The target is a carbohydrate kinase PfkB domain-containing protein from Aureicoccus marinus.

Target sequence: MGLDFIEKHIDAIDLVFLSGKEEMLADLQALSTSKHTLLVPTLGAQGSLAFYENKMYKQEALEVETIVDSTGCGDAFQAAFCLEWIGSKDIQNSLYAGALAAQKVLGYMGGVNTDF

Starting antibody Fv, with VH and VL each numbered sequentially: VH: DVQLQESGPSLVKPSQTLSLTCSVTGDTRNIPYWSWIRKFPGNRLEYMGYVETTGNANYNPSLKSRISITRDTSKNQYYLDLNSVTTEDTATYYCANNNLDYWGQGTLVTVSA VL: DIVLTQSPATLSVTPGNSVSLSCRASQSVFLLIHWYQQKSHESPRLLIKYATQLESGIPSRFRGRGRGTRFRLSINSVETEDFGMYFCQQSFYRPATFGGGTKLEIK

Predicted structure:
């Protein structure tokens, strides 16, 4: 999902996840300041950020001893983030839930953990 | 709210291992990892590394061959081991949470023969 | 490692006057600069996170600004309890790094 789409539809979207790059961050912050949308760029090894109403939050990527497979890492992050967000409405806790889910996926082959 | 307290020896001899404990009380439910930071004479601060509640750790590359950070979640304790110390490791050692908004009191460790 | 250069090393001020402290990063850290105060025999105390966000319980006379490589901490109408060391810290790149500090002292 690119910045152009977000800008066109920001008034209709409460929560946006995207793969972030450093050059996008200022634009994302500006969008969150002028809108009431929660924007959550993920930054790979640098973790994730969230922008909401002129505030910024950061979650470090949680460590994985060996990266087996990154398949499904973004989906796991988003699902866990949303589940925590629905329950608590706490952005920092939601980032942590997403990071924890991504950590678990990175440690298992094929993006599926069969040994919980 | 969270409270942290460092404990361990105040004097360590060169070539020995410096071992410190961070004891944590309070609500830790949303704190994903715990940090060690040290302050040298002359007010230079160095971030040493952290350990996640899951046991995974990340270390400052400048210390990687000598440092180990571990934890015991049942005791809410986090441990720093720094091997093969020299007088240059003399510093005040702090533990802190992930966001560095909760810090322990600090403990001065002197490395001297 | 990201080098943070703080200036001046020492700043002498009469209470009631305003000051501004500088932190310069060796490369862009976006907004991920945090400011700490440390008084003698105390632990560092977080004042400002993410360049501009005032930490709960910190007086509004403290104000942060900046982005990218250049950051400032301002103290409006310095009070006697404000004297001590001030450090900036970046959290954008690993390892986290600190500036060398600015000592704020009574003139």
């Amino acid at each position: 999902m690119g910045l152009d789409f977000i800008e066109k539809h920001i008034d209709a979207i409460d929560l946006v996840f995207l793969s972030g790059k450093e050059e996008m961050l200022a634009d994302l912050q500006a969008l969150s300041t002028s809108k009431h949308t929660l924007l959550v760029p993920t930054l790979g090894a640098q973790g994730s950020l969230a922008f909401y109403e002129n505030k910024m939050y950061k979650q470090e990527a949680l460590e994985v001893e060996t990266i087996v497979d990154s398949t499904g890492c973004g989906d796991a992050f988003q699902a866990a983030f949303c589940l925590e967000w629905i329950g608590s409405k706490d952005i920092q806790n939601s980032l942590y839930a997403g990071a924890l889910a991504a950590q678990k996926v990175l440690g298992y082959m094929g993006g599926v953990n069969t040994d919980f | 709210d969270v409270q942290l307290q460092e404990s361990g020896p105040s004097l360590v001899k060169p070539s020995q291992t410096l071992s410190l404990t961070c004891s944590v009380t309070g609500d830790t439910r949303n704190i994903p990892y715990w940090s060690w930071i040290r302050k040298f004479p002359g007010n230079r601060l160095e971030y040493m590394g952290y350990v996640e509640t899951t046991g995974n750790a990340n270390y400052n590359p400048s210390l990687k061959s000598r440092i180990s950070i571990t934890r015991d979640t049942s005791k809410n304790q986090y441990y720093l081991d720094l091997n093969s110390v020299t007088t240059e490791d003399t510093a005040t050692y702090y533990c802190a949470n992930n966001n560095l908004d909760y810090w322990g009191q600090g403990t001065l460790v002197t490395v001297s023969a | 490692d990201i080098v943070l250069t703080q200036s001046p090393a020492t700043l002498s001020v009469t209470p009631g006057n305003s000051v501004s402290l500088s932190c310069r990063a060796s490369q862009s850290v976006f907004l991920l600069i945090h400011w700490y105060q440390q008084k003698s025999h105390e632990s560092p105390r977080l004042l400002i996170k993410y360049a501009t966000q005032l930490e709960s319980g910190i007086p509004s006379r403290f104000r942060g600004r900046g982005r990218g490589t250049r950051f400032r901490l301002s103290i409006n109408s310095v009070e006697t309890e404000d004297f001590g060391m001030y450090f900036c810290q970046q959290s954008f790149y690993r390892p986290a790094t600190f500036g060398g500090g600015t000592k704020l002292e009574i003139k």

All structures and binding effects here are computed, not measured, and may be mistaken.

## Trial 1

The swaps are VH P32N, VH Y50F and VL F92W. Beforehand, VH P32 rests against target Y96, VH Y50 hydrogen-bonds to target E63, and VL F92 contacts target E22, L25 and Q46.

Predicted binding is improved, and this becomes the parent sequence. VH N32 stays against Y96 and VH F50 has no steady partner, while VL W92 adds target L43 and K58. The larger ring may fill space better, though no swap is isolated.

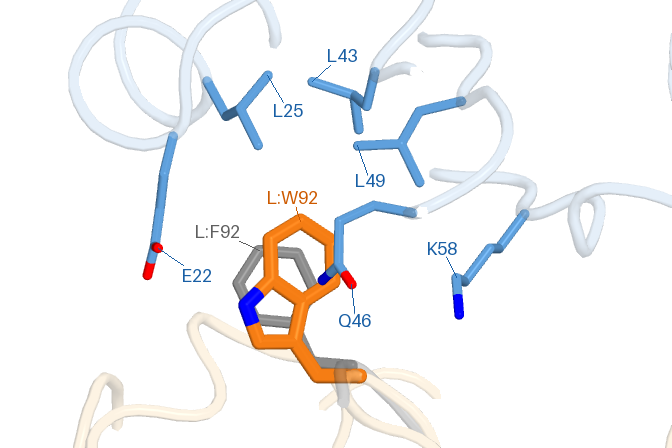
VL F92W near target L25, L43 and K58, with the old side chain gray, the new one orange and target residues blue. Throughout, dashed lines are the polar contacts of just the one model drawn; the description keeps to bonds found in a majority of the models.

## Trial 2

VL L32Y, Q53D and Y93S alter residues touching target M56 and K58, K55 and M56, and Q46, respectively.

Computed binding goes down sharply, so the parent sequence stands. The complex cannot be modelled reliably, leaving only a guess that tyrosine crowds VL 32.

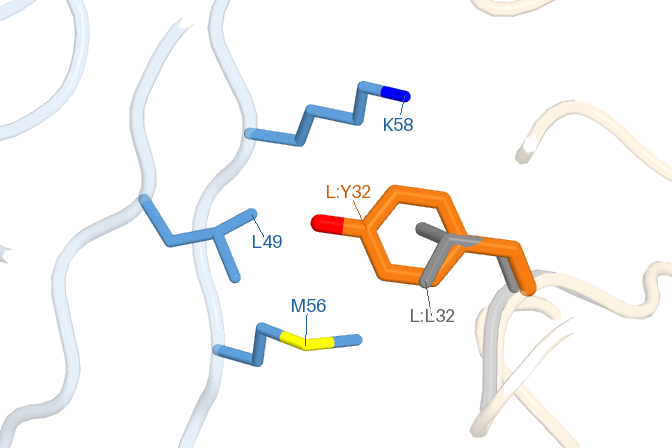
VL L32Y near target L49, M56 and K58.

## Trial 3

VH N32E comes with VL F30L and R94I. VH N32 contacts target Y96, VL F30 covers target L25, A26 and M56, and VL R94 forms salt bridges with target E60 and E63.

This is a much poorer predicted binder and is dropped. Its placement is uncertain, but losing both an aromatic ring and a complementary charge could be costly.

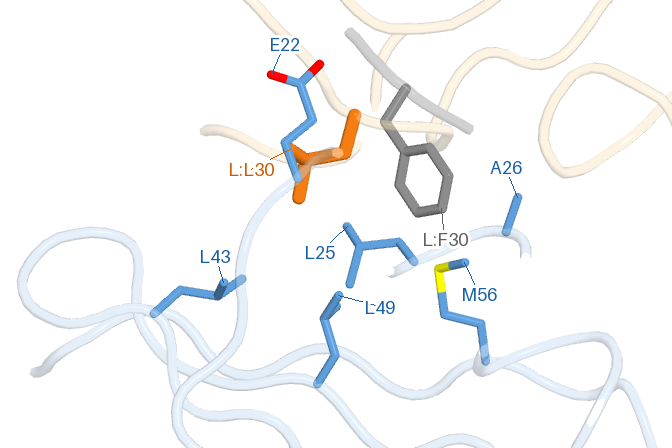
VL F30L near target L25, A26 and M56.

## Trial 4

Next come VL F30T, Y50R and Y93E. F30 covers its hydrophobic patch and Y93 touches target Q46, while Y50 lies along target M56, Y57 and K58, hydrogen-bonding to the K58 backbone.

Predicted affinity falls steeply, and the swaps are discarded. No dependable binding geometry emerges, perhaps because three aromatic rings vanish together.

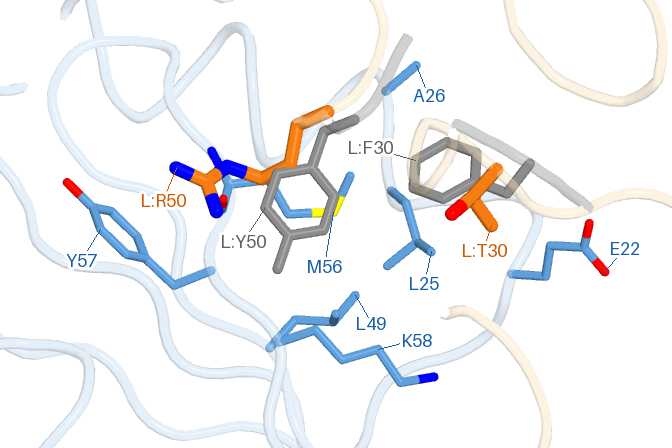
VL F30T and Y50R near target L25, M56 and K58.

## Trial 5

VH E52Q changes a residue resting on target L62, and VL Y93R changes the neighbor of target Q46.

The pair is predicted to stabilize the complex and joins the parent sequence. VH Q52 keeps L62 and hydrogen-bonds to target Y96 and Q103. VL R93 forms a salt bridge with target E22 and a hydrogen bond to Q46. Both swaps make the binder more positive, which probably suits this glutamate-rich surface.

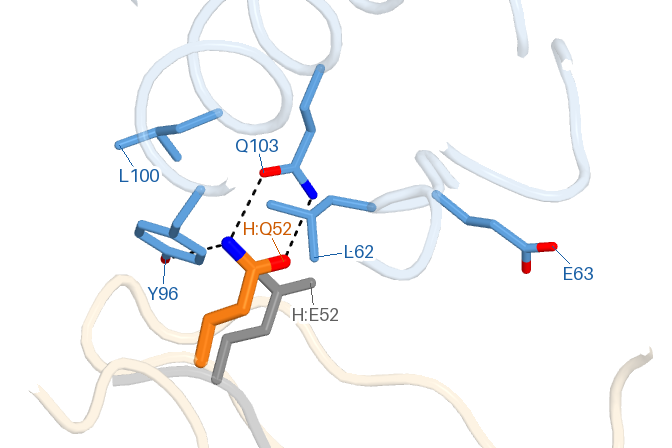
VH E52Q near target L62, Y96 and Q103.

## Trial 6

The swaps are VH N30Y, Y33D and T54Q. N30 hydrogen-bonds to target N93, Y33 leans on target Y96, and T54 grazes target L100.

Predicted binding is reduced, and none is kept. VH Q54 gains hydrogen bonds to target Y96 and Q103, but VH Y30 loses the bond to N93 and VH D33 leaves Y96. The losses seem to outweigh the gains.

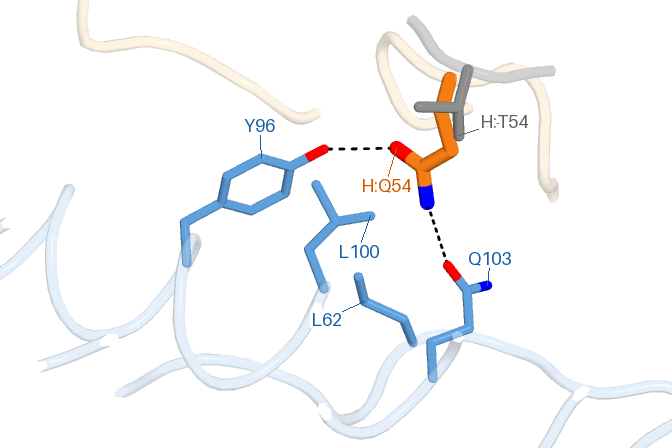
VH T54Q near target Y96, L100 and Q103.

## Trial 7

VL Y50P, R93G and R94S replace the tyrosine along target M56 to K58 and the arginines paired with target E22, E60 and E63.

The trio is predicted to destabilize the complex severely and is set aside. VL P50 retains only M56, and the salt bridges of both arginines disappear. Losing that charge pairing is a plausible cause.

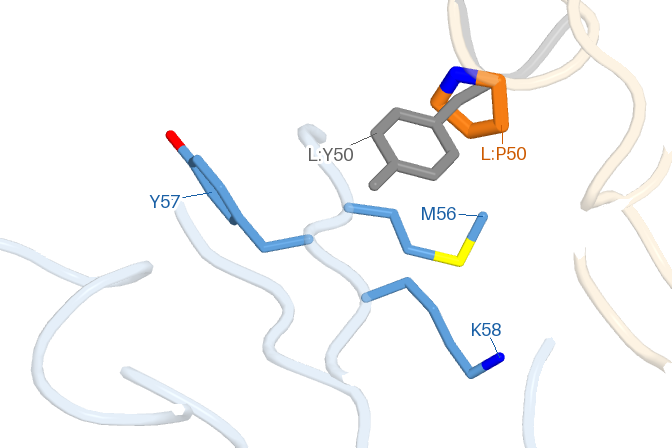
VL Y50P near target M56, Y57 and K58.

## Trial 8

VH N32L and N56S accompany VL Y50D. The asparagines contact target Y96 and skim target E63 and Q103, respectively, while the tyrosine spans target M56 to K58.

Computed binding goes down, leaving the parent sequence in place. VH L32 keeps Y96 and VH S56 remains peripheral, but VL D50 holds only M56. Hydrogen bonds from VH Q52 to Q103 and VL Q53 to M56 also go. A small carboxylate may substitute poorly for a ring.

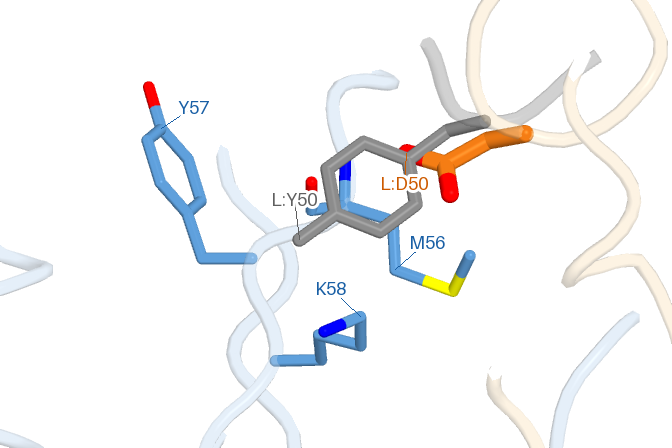
VL Y50D near target M56, Y57 and K58.

## Trial 9

VL Y50H alone tests the ring lying along target M56, Y57 and K58.

Predicted binding is essentially unchanged, and tyrosine stays. Histidine gives up Y57 and K58 but touches M56 and hydrogen-bonds to its backbone. Those lost contacts thus appear dispensable when a ring with a backbone hydrogen bond remains.

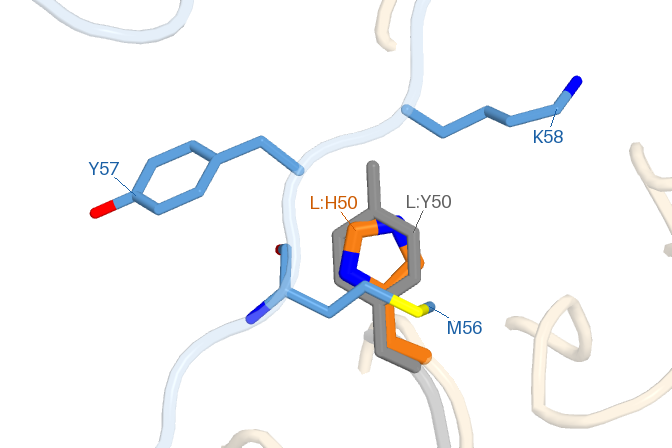
VL Y50H near target M56, Y57 and K58.

## Trial 10

The swaps are VL F30K, Y50A and S91A. F30 covers target L25, A26, F51 and M56, while Y50 and the backbone of S91 both hydrogen-bond to target K58.

Predicted affinity falls far, and the design is dropped. VL K30 keeps L25 and gains a salt bridge with target E22, but both bonds to K58 vanish. The new charge pair apparently cannot repay these bonds and two lost rings.

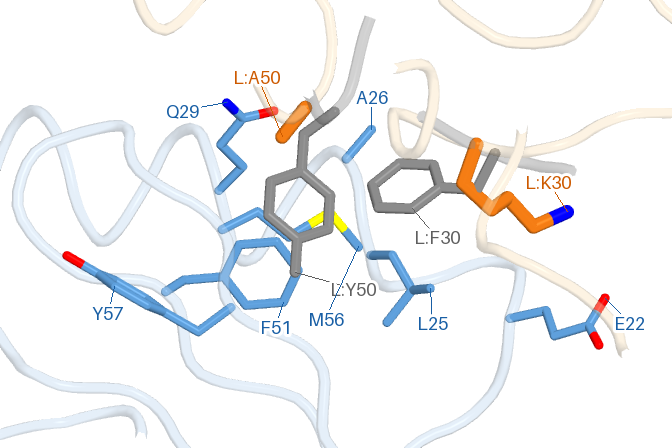
VL F30K and Y50A near target E22, L25 and M56.

## Trial 11

VH Y33N replaces a ring against target Y96, and VL R94K replaces the arginine bridging target E60 and E63.

The result is a poorer predicted binder, so neither is retained. VH N33 leaves Y96, VL K94 pairs only with E63, and VH Q52 loses its bond to target Q103. Arginine's broad guanidinium group may span two carboxylates better than lysine's amine, though the missing ring could also matter.

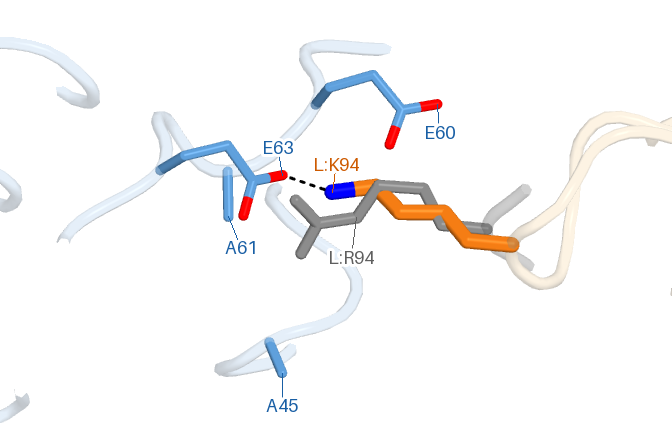
VL R94K near target E60 and E63.

## Trial 12

VH F50D and Q52L join VL Q53R. Both VH residues touch target L62, with Q52 also bonding to target Y96 and Q103. VL Q53 contacts target K55 and the M56 backbone.

Predicted binding is greatly reduced, and the parent sequence stands. The modelled arrangement is unreliable, but leucine cannot make glutamine's side-chain hydrogen bonds, and both new charges might meet like charges on the target.

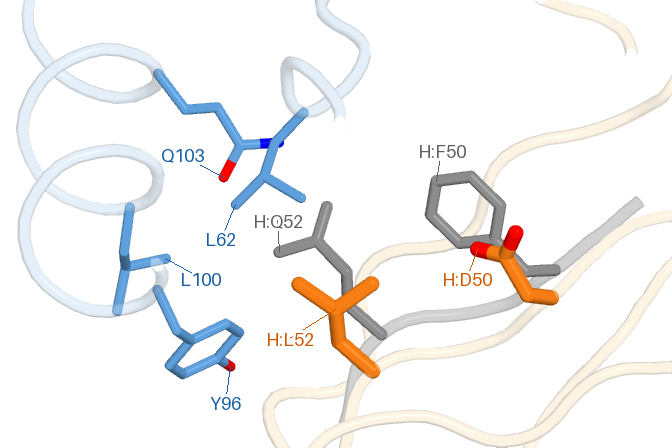
VH Q52L and F50D near target L62, Y96 and Q103.

## Trial 13

VL L31A trims a side chain that only brushes target Q29 and M56.

Predicted affinity rises, and the swap enters the parent sequence. Alanine still skims M56, while neighboring VL L32 gains target L49. Removing bulk may let the loop settle closer, although the contacts explain little.

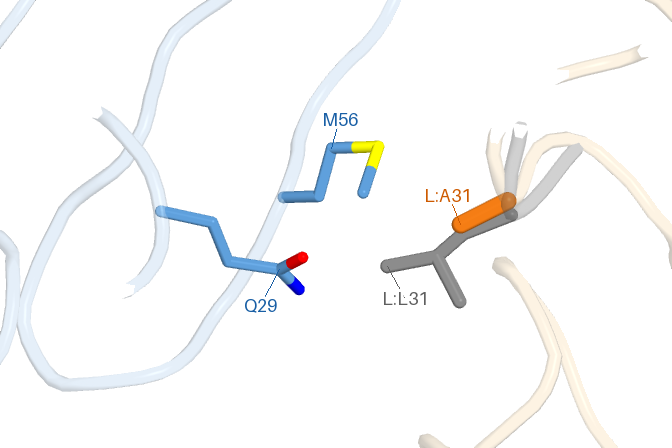
VL L31A near target Q29 and M56.

## Trial 14

VH F50Y restores the starting tyrosine, alongside VH N99Q and VL L32A. VH F50 touches target L62, VH N99 grazes target Q92, and VL L32 contacts target L49, M56 and K58.

Computed binding goes up, and all three are carried forward. VH Y50 now hydrogen-bonds to target E60, and VH Q99 lies against Q92. VL A32 makes little contact, but VL W92 trades target L43 for L49 and K58, perhaps using the vacated room. Any of these could contribute.

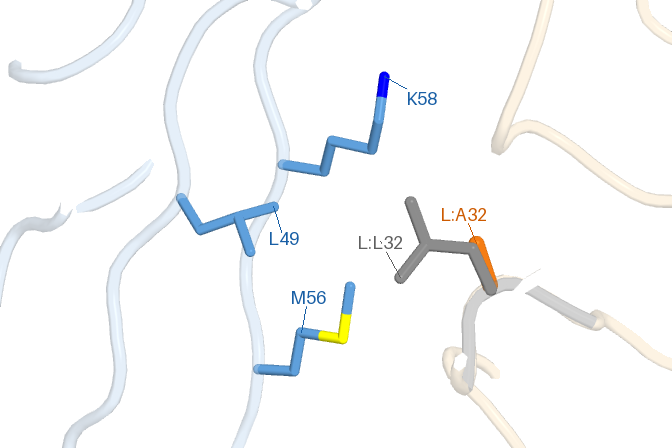
VL L32A near target L49, M56 and K58.

## Trial 15

VH N30H and VL S91K change residues that hydrogen-bond to target N93 and K58, respectively.

Predicted affinity holds about level, and the parent sequence is kept. VH H30 loses its bond, suggesting that this bond is not essential. VL K91 preserves the link to K58, plausibly because it uses the backbone.

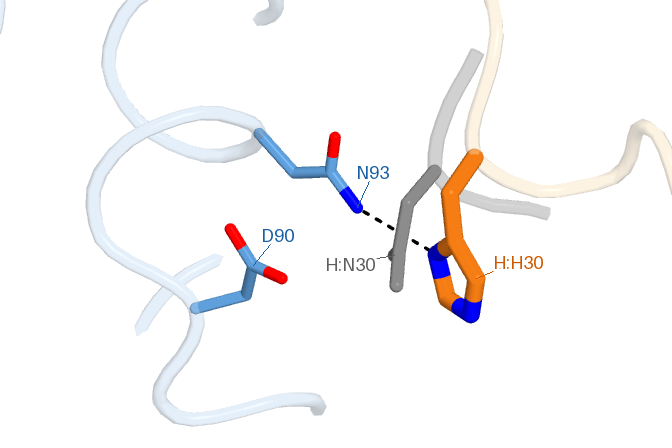
VH N30H near target D90 and N93.

## Trial 16

VH Q99H alters the contact with target Q92. VL W92H replaces the ring touching target E22, L25, Q46, L49 and K58.

This is a far poorer predicted binder and is discarded. VH H99 still meets Q92, whereas VL H92 has only a backbone hydrogen bond to K58. The smaller, more polar ring is the likelier cause.

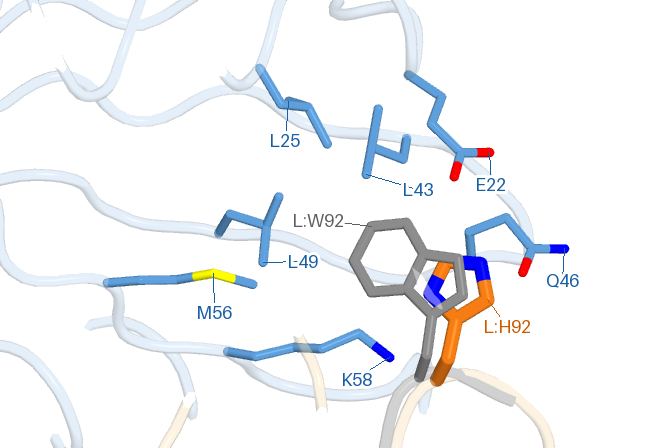
VL W92H near target L25, Q46, L49 and K58.

## What the predictions favor

The best design comes from trial 14 and is a far better predicted binder than the start, with a confidently modelled interface. It carries VH P32N, E52Q and N99Q, and VL L31A, L32A, F92W and Y93R.

Final sequence: VH: DVQLQESGPSLVKPSQTLSLTCSVTGDTRNINYWSWIRKFPGNRLEYMGYVQTTGNANYNPSLKSRISITRDTSKNQYYLDLNSVTTEDTATYYCANNQLDYWGQGTLVTVSA VL: DIVLTQSPATLSVTPGNSVSLSCRASQSVFAAIHWYQQKSHESPRLLIKYATQLESGIPSRFRGRGRGTRFRLSINSVETEDFGMYFCQQSWRRPATFGGGTKLEIK

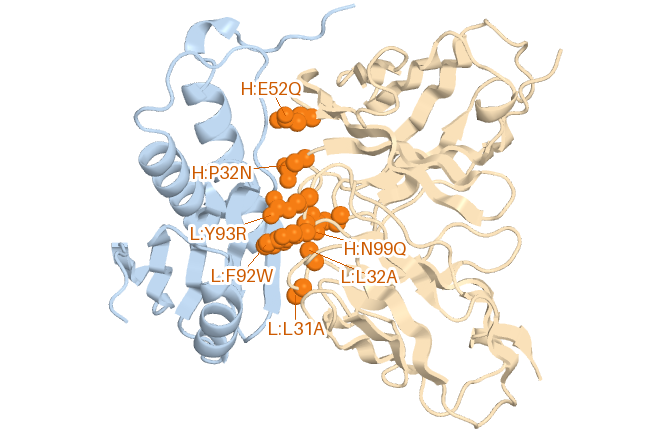
The final complex, with the target pale blue, the binder pale orange and side chains differing from the start as orange spheres.

On VL, the predictions favor large aromatics at 30 and 92 over the hydrophobic surface around target L25, L49 and M56, with small residues at 31 and 32. VL 50 suits tyrosine or histidine, bonded to the backbone of the target's M56 to K58 strand. Arginine at VL 94 pairs with target E60 and E63. VL R93 is less certain, since its salt bridge is absent from the final model.

On VH, they favor tyrosine at 33 against target Y96, glutamine at 52 bonding to target Y96 and Q103, and probably tyrosine at 50 beside target E60.

They argue against stripping the central rings, removing the VL 94 arginine or adding acidic side chains, although most of that evidence comes from combined swaps.